Side-chain swaps in an antibody Fv against an Arthrobacter HPt domain protein

The target, an HPt domain-containing protein from an unclassified Arthrobacter (possibly one domain of it): MPLVDPVVLQDLEDELGQPDLVTNFAKDYVRLWEQRERRLIASLANQDRAAALDAVISLKVSSTMVGALRLAGLAQALESAVRRGDLGGGFFPELISAHGWATVNELRAQYLQHRG

The starting binder, an antibody Fv: VH: QVQLTESGPGLVAPSQSLSITCTVSGFSLTNYIVHWVRQPPGKGLEWLVVIWYNGSTNYNSALKSRLSISKDNSKSQVFLKMNSLQTDDTAMYYCARGFSADYWGQGTTLTVSS VL: DIELTQSPATLSVTPGDSVSLSCRASQSVSRRLHWYQQKSHESPRLLIKYADILESGIPSRFSGSGSGTDFTLSINSVETEDFGMYFCQQNYDTPWTFGGGTKLEIK

Predicted complex (target, then binder):
């Protein structure tokens, strides 16, 4: 079962008529993933609720746009926990980090490998 | 309280197979990955394999032909099997939890000797 | 495989000294570099994750820095409980390799 829904990016290419823009967006997602992940982990470690919300919402939105729907769902769950004041996040930060690694590798290998 | 405990045979003859169990508590195997890492006496750490919460696996390619990992979520157990043991497989074997390996078991010693 | 080279192999210090331990990767691992302490006859203990994030419960005298290929673990004012082995590990690309370690020992 793929972690990245290939239809999401293909639909975006079809709608915009500019495949290079969509390819660049996917490349940026891969390049920035670790920065987003780090912002999230650091904000939770610092008990900084506003930073944690910003980080997890950014991660959720960008993951949705590239079709990483499992990761977006995990981010949604963590966002809800942070809004309730649970800055430890339970197991969600672990799942987000692990899924992020796998998602970025899948996106790199299956969408970006054949695109300039 | 998060805890991992390795158990294994201790001593095994060359060419035989190893089976080691990691029993976990304080967390669910459906929410965390588990690694196996080994350490030969007086030497550094060698990463062996990971099993993901969904059962997917990544193996150290140098050892992949001899390694197998599986788990039973309901028993909170992860299983490492290694075939065709040689004396240089003698090591402490650890299981560890999580992408950044935040909890480790105490390890179990395997000695491969005739 | 991504090779991690730790230096120095051994670092002899007096309690109260401040020290830095190096880990160099053979290719970029971004910030996916983690530091562990291992005392004699004990399991490894996570100190620093993602290059510079201190693990909960670890004393603030430990800090990490770096990204890409060059990483540093710093210990400000070494205490007697800090002596032991220190390993770096990357989880950027499988196999998730460890460095060879730095032994921190009393002078």

The site is almost entirely helical. One stretch of the target presents Glu34, Glu37, Arg38, Ile41 and Ala42, and faces VL. Another presents Phe91, Glu94, Leu95, Ser97, Ala98, His99 and Trp101, and mostly faces VH, although both chains reach Trp101. Binder residues carry the label VH or VL and are numbered sequentially along each chain; residues without a chain label are the target's.

Every complex here is a computed model, and every binding outcome is a prediction, not a measurement. Each trial is made on the running best and compared with it.

Trial 1. VL p.Trp96Phe raises predicted affinity. This CDR-L3 residue rests against the target's Trp101 both before and after the swap, while VL Tyr50 loses a hydrogen bond to Ser97. The contacts show no obvious gain, but a smaller ring that is still aromatic may fit more comfortably beside the target's indole. The swap enters the running best.

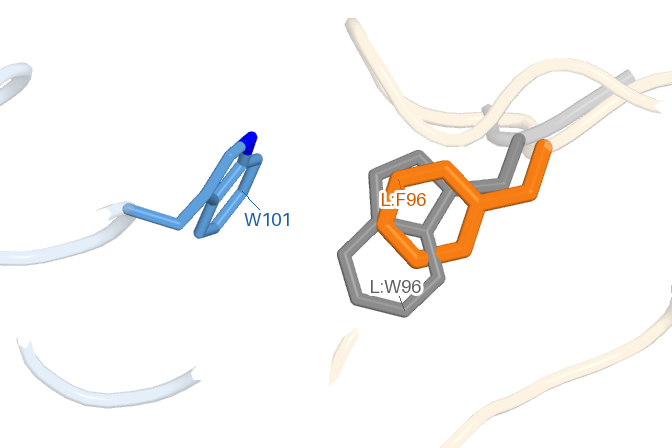
VL p.Trp96Phe beside Trp101, with the old side chain in gray, the new one in orange and the target's residues in blue. Dashes in these pictures mark polar contacts in a single prediction; the text counts only contacts that most of the models share.

Trial 2. With VH p.Phe99His, predicted affinity falls sharply. In CDR-H3, VH Phe99 lies against Ser97 and Trp101 and makes a backbone hydrogen bond to Glu94. The histidine variant cannot be placed reliably on the target, so its contacts are unknown. A smaller, polar ring is probably a poor substitute for a hydrophobic one next to Trp101. VH Phe99 stays.

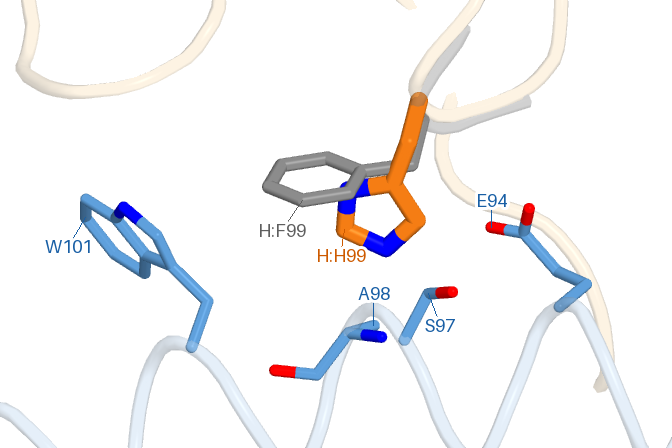
VH p.Phe99His laid onto the earlier design's pose, with Glu94, Ser97, Ala98 and Trp101.

Trial 3. For VL p.Arg31Gln + p.Tyr50Phe, predicted binding is improved. In CDR-L1, VL Arg31 holds a positive charge close to the target's Arg38, whereas the neutral glutamine touches Arg38 and hydrogen-bonds to it. In CDR-L2, VL Phe50 covers Glu37 and Ile41 just as the tyrosine does. Relief of charge repulsion is a plausible reason for the gain, but this trial alone cannot divide the credit. Both swaps are carried forward.

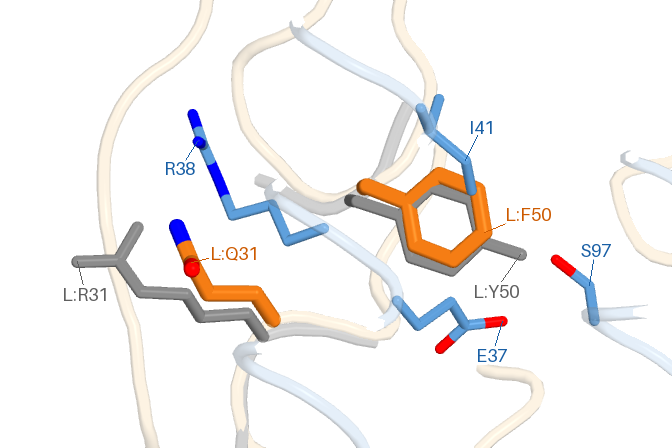
VL p.Arg31Gln + p.Tyr50Phe, with Glu37, Arg38, Ile41 and Ser97.

Trial 4. VH p.Asn31Phe leaves predicted binding essentially unchanged. Asparagine and phenylalanine at this CDR-H1 position both touch the target's Phe91. Pairing aromatic rings can be favorable, but here the larger side chain finds no new partner and apparently adds little. The running best keeps VH Asn31.

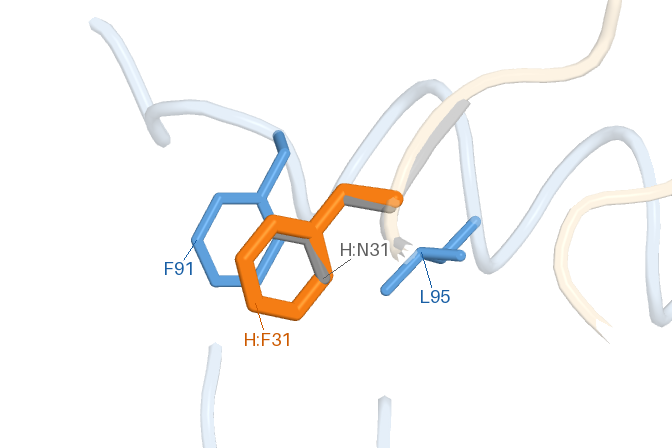
VH p.Asn31Phe near the target's Phe91 and Leu95.

Trial 5. After VH p.Trp52Tyr, predicted affinity is much lower. The CDR-H2 tryptophan sits against Ala98 and Trp101, a largely nonpolar patch, and the tyrosine variant yields no trustworthy model of the complex. One possibility is that its hydroxyl would be buried there with no hydrogen-bonding partner. The swap is dropped.

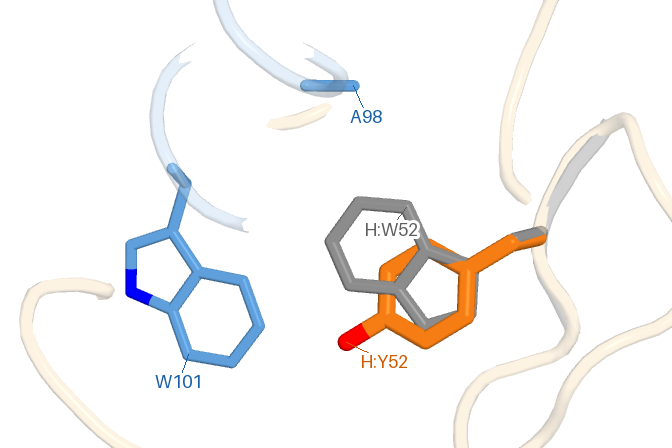
VH p.Trp52Tyr laid onto the earlier design's pose, with Ala98 and Trp101.

Trial 6. VL p.Ser30Asp reduces predicted binding. The CDR-L1 serine hydrogen-bonds to Glu34, while aspartate puts a negative charge next to that carboxylate. VL Arg32 also loses its contact and salt bridge with Glu34, though VL Gln31 now touches it. Repulsion between the acids is the likely cost, and the serine is retained.

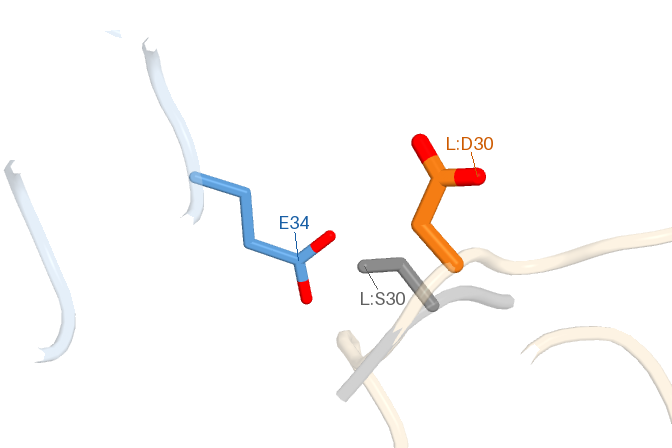
VL p.Ser30Asp beside Glu34.

Trial 7. With VH p.Trp52Phe, predicted affinity rises. Phenylalanine keeps the tryptophan's contacts with Ala98 and Trp101. Elsewhere, VL Ser30 trades its hydrogen bond to Glu34 for simple contact, and VL Arg32 loses its salt bridge to Glu34, so the gain comes despite lost polar interactions. Since phenylalanine differs from the tyrosine of trial 5 only by the hydroxyl, this patch seems to prefer a compact, wholly nonpolar ring. VH Phe52 joins the running best.

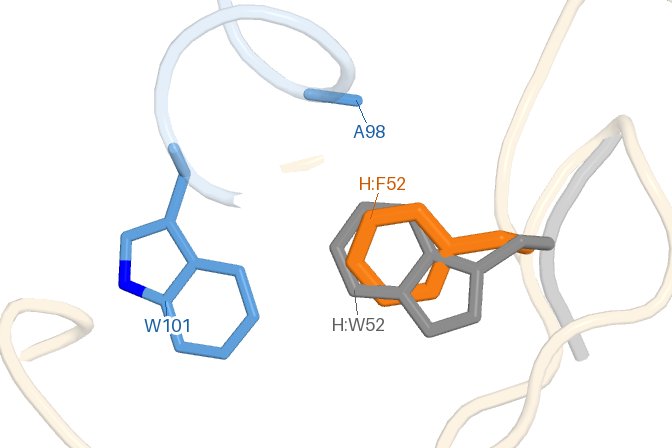
VH p.Trp52Phe against Ala98 and Trp101.

Trial 8. Predicted affinity holds about level with VL p.Phe50Tyr. Restoring the hydroxyl adds hydrogen bonds to Glu37 and Ser97, while the ring still covers Glu37 and Ile41. Such bonds may only repay the cost of stripping water from the polar groups. Because this reverses one swap from trial 3 to little effect, VL Gln31 probably supplied that gain, although the background now differs at VH 52. VL Phe50 remains.

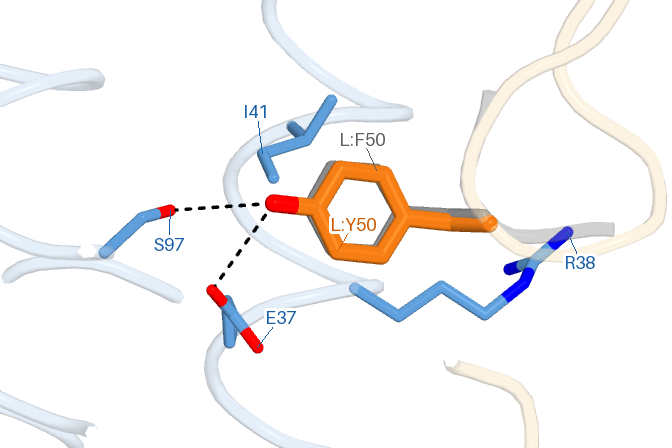
VL p.Phe50Tyr, with Glu37, Arg38, Ile41 and Ser97.

Trial 9. VL p.Tyr92Glu lowers predicted affinity steeply. The CDR-L3 tyrosine leans on Glu34 and makes a backbone hydrogen bond to Trp101. Glutamate keeps the backbone bond but loses the contact with Glu34. An acidic side chain is presumably ill suited to lying against another acid, and the swap is not kept.

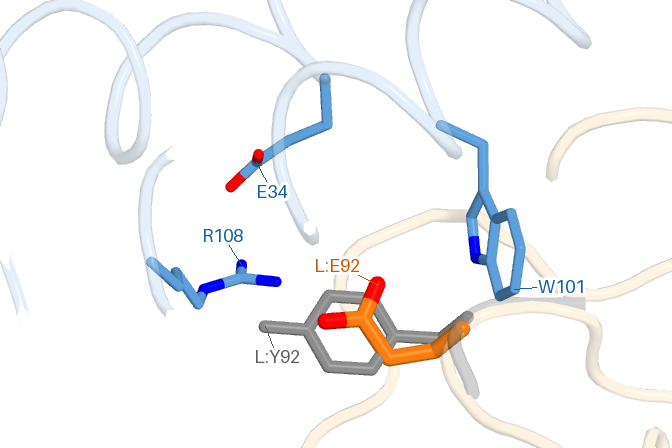
VL p.Tyr92Glu, with Glu34, Trp101 and Arg108.

Trial 10. VL p.Ser30Asp, now on the running best that carries VH Phe52, greatly reduces predicted binding. Here the serine touches Glu34 without a hydrogen bond. Aspartate touches it too, but brings like charges together, and VL Tyr92 loses its contact with Glu34. With no serine hydrogen bond to lose this time, the result points more directly to the charge. VL Ser30 stays.

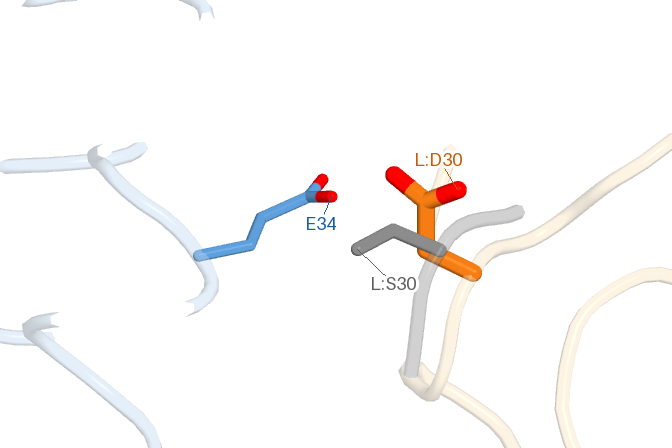
VL p.Ser30Asp next to Glu34 in the later background.

Trial 11. For VL p.Phe96Leu, predicted affinity is far lower. The phenylalanine lies against Trp101, and with leucine the model no longer settles on a dependable arrangement. Leucine is hydrophobic but has no flat aromatic face. Together with trial 1, this suggests that the position needs a ring, with phenylalanine the better size. The running best is unaltered.

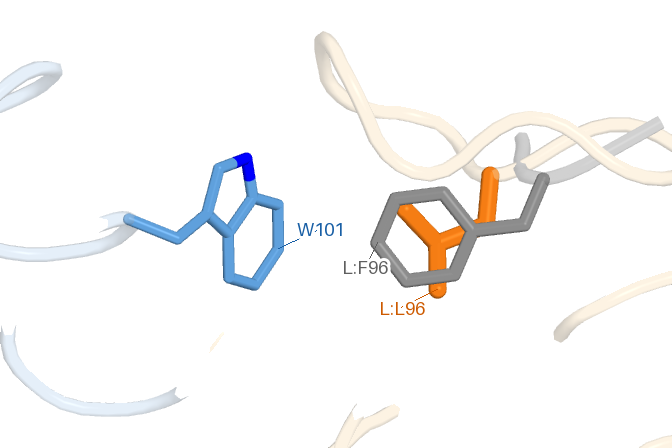
VL p.Phe96Leu beside Trp101.

Trial 12. VL p.Tyr92Arg makes no appreciable difference to predicted binding. Arginine preserves the contact with Glu34 and the backbone bond to Trp101, and adds a salt bridge to Glu34. It also comes close to the positively charged Arg108, and VL Ser30 loses touch with Glu34. The attraction and the penalties may roughly cancel. The position tolerates a positive charge much better than the negative one of trial 9, but VL Tyr92 is kept.

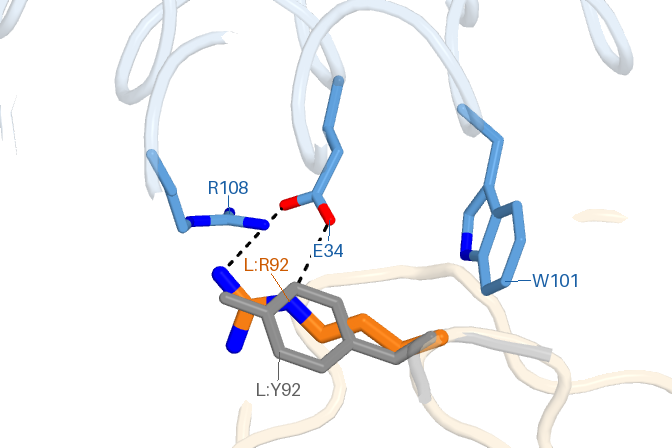
VL p.Tyr92Arg, with Glu34, Trp101 and Arg108.

Trial 13. With VL p.Arg32Lys, predicted affinity falls a long way. Both side chains at this CDR-L1 position touch Glu34 and form a salt bridge with Glu37, and in the variant VL Ile53 gains a contact with Arg38. The contacts do not explain the loss. Arginine's broad, flat guanidinium group may offer a fit and hydrogen-bonding geometry that lysine's amine cannot match. The arginine is retained.

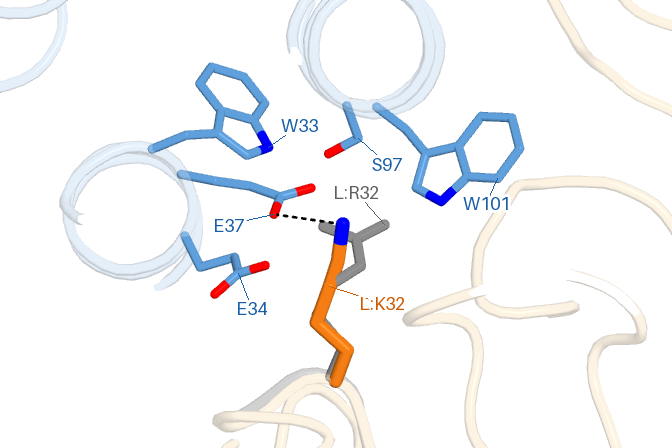
VL p.Arg32Lys, with the target's Trp33, Glu34, Glu37, Ser97 and Trp101.

Trial 14. Under VH p.Tyr32Ile + VL p.Asp52Phe, predicted binding is strongly reduced. In CDR-H1, VH Tyr32 touches Phe91 and Glu94, while isoleucine reaches only Glu94. In CDR-L2, VL Asp52 forms a salt bridge with Arg38, which phenylalanine replaces with an uncharged contact. The lost aromatic contact, the lost ion pair or both could be responsible, since neither swap is tested alone. Neither is carried forward.

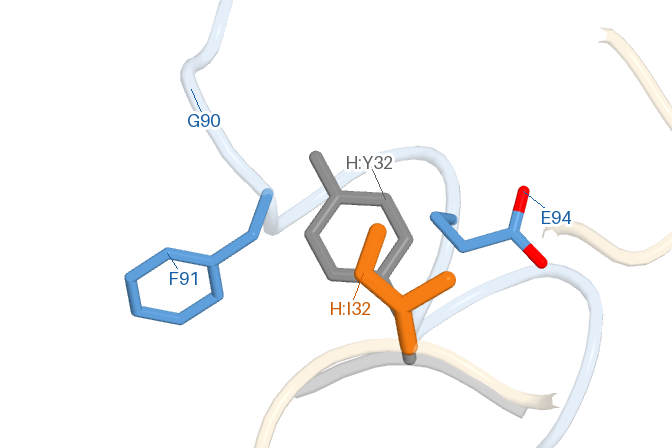
VH p.Tyr32Ile, one swap of the pair, with Gly90, Phe91 and Glu94.

Trial 15. Predicted affinity is much lower with VL p.Arg32His. The arginine touches Glu34 and pairs with Glu37, whereas the histidine variant has no convincing placement on the target. Histidine is shorter and mostly uncharged at neutral pH, so it probably cannot sustain that salt bridge. As lysine also fares poorly, the position seems to need arginine's shape as well as its charge. VL Arg32 stays.

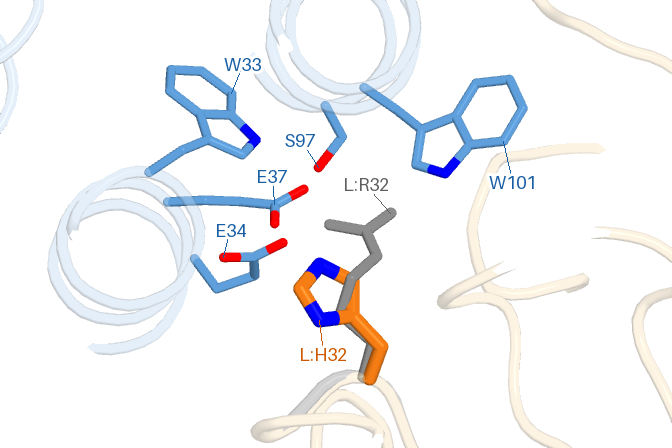
VL p.Arg32His laid onto the earlier design's pose, with the target's Trp33, Glu34, Glu37, Ser97 and Trp101.

Trial 16. VH p.Ile33Ala improves predicted binding. The CDR-H1 isoleucine only grazes Glu94 and Ala98. With alanine, the position makes a backbone hydrogen bond to Glu94, and VL Ile53 gains a contact with Arg38. Removing a branched side chain that contributes little may let the loop settle closer to the helix. VH Ala33 is taken into the running best.

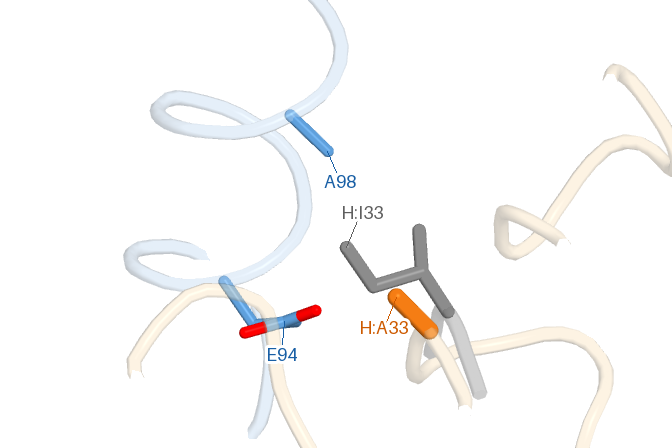
VH p.Ile33Ala near Glu94 and Ala98.

Trial 17. With VH p.Asn31Ser + VL p.Phe96Leu, predicted affinity drops heavily. VH Asn31 touches Phe91 and VL Phe96 touches Trp101, but the variant's position on the target is too uncertain to give new contacts. The leucine swap alone has a similar effect in trial 11, so it could account for the whole loss, and little can be concluded about the serine. Both swaps are dropped.

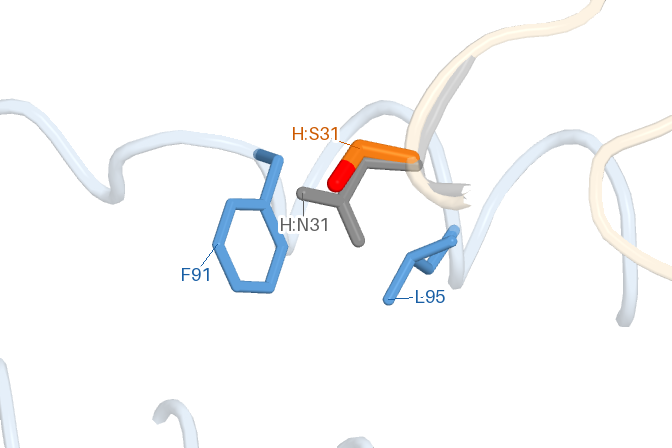
VH p.Asn31Ser, one swap of the pair, laid onto the earlier design's pose, with Phe91 and Leu95.

Trial 18. After VL p.Phe50Ile, predicted binding is about the same. Isoleucine keeps the contacts with Glu37 and Ile41 and also touches Arg38, while VL Ser30 regains its hydrogen bond to Glu34. With tyrosine, phenylalanine and isoleucine performing alike, this position appears to need only some hydrophobic bulk, aromatic or not. The running best keeps VL Phe50.

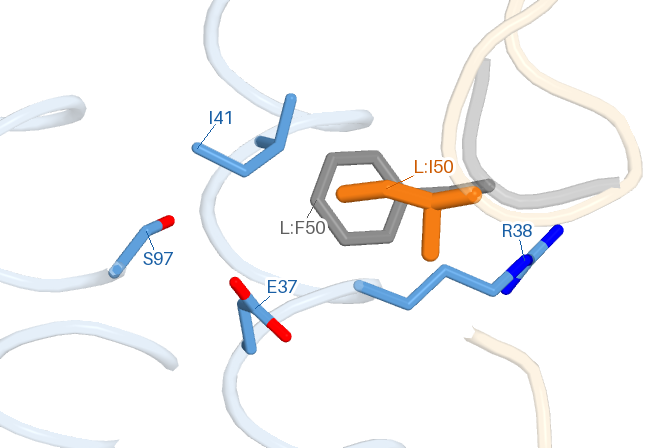
VL p.Phe50Ile, with Glu37, Arg38, Ile41 and Ser97.

The best design overall is the one from trial 16, which carries VH p.Ile33Ala + p.Trp52Phe and VL p.Arg31Gln + p.Tyr50Phe + p.Trp96Phe. Its predicted affinity is far higher than that of the starting Fv, and its interface is modeled with confidence.

Its sequence: VH: QVQLTESGPGLVAPSQSLSITCTVSGFSLTNYAVHWVRQPPGKGLEWLVVIFYNGSTNYNSALKSRLSISKDNSKSQVFLKMNSLQTDDTAMYYCARGFSADYWGQGTTLTVSS VL: DIELTQSPATLSVTPGDSVSLSCRASQSVSQRLHWYQQKSHESPRLLIKFADILESGIPSRFSGSGSGTDFTLSINSVETEDFGMYFCQQNYDTPFTFGGGTKLEIK

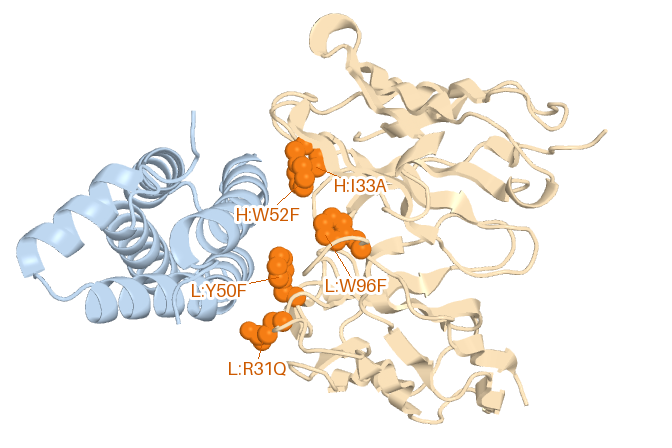
The whole final complex, with the target in pale blue, the binder in pale orange and the side chains that differ from the start as orange spheres.

What this target wants, according to the predictions, is first a set of nonpolar aromatic rings around Trp101 and Ala98. Phenylalanine is favored at VH 52, VH 99 and VL 96. Tryptophan does less well at VH 52 and VL 96, and the substitutes to avoid are tyrosine at VH 52, histidine at VH 99 and leucine at VL 96. Nearby, a small alanine at VH 33 is favored, apparently because it allows a backbone hydrogen bond to Glu94.

On the charged stretch, the predictions favor arginine specifically at VL 32, paired with Glu37, and a neutral glutamine at VL 31 beside Arg38. They disfavor acids at VL 30 and VL 92, both neighbors of Glu34. VH Tyr32 against Phe91 and VL Asp52 opposite Arg38 are best kept, though the evidence covers only their joint replacement. There is more freedom at VL 50, which accepts tyrosine, phenylalanine or isoleucine, at VH 31, which accepts asparagine or phenylalanine, and at VL 92, where arginine matches tyrosine. An extra hydrogen bond or salt bridge does not by itself raise predicted affinity here; the models favor well-fitted rings at Trp101 and the avoidance of like charges at Glu34 and Arg38.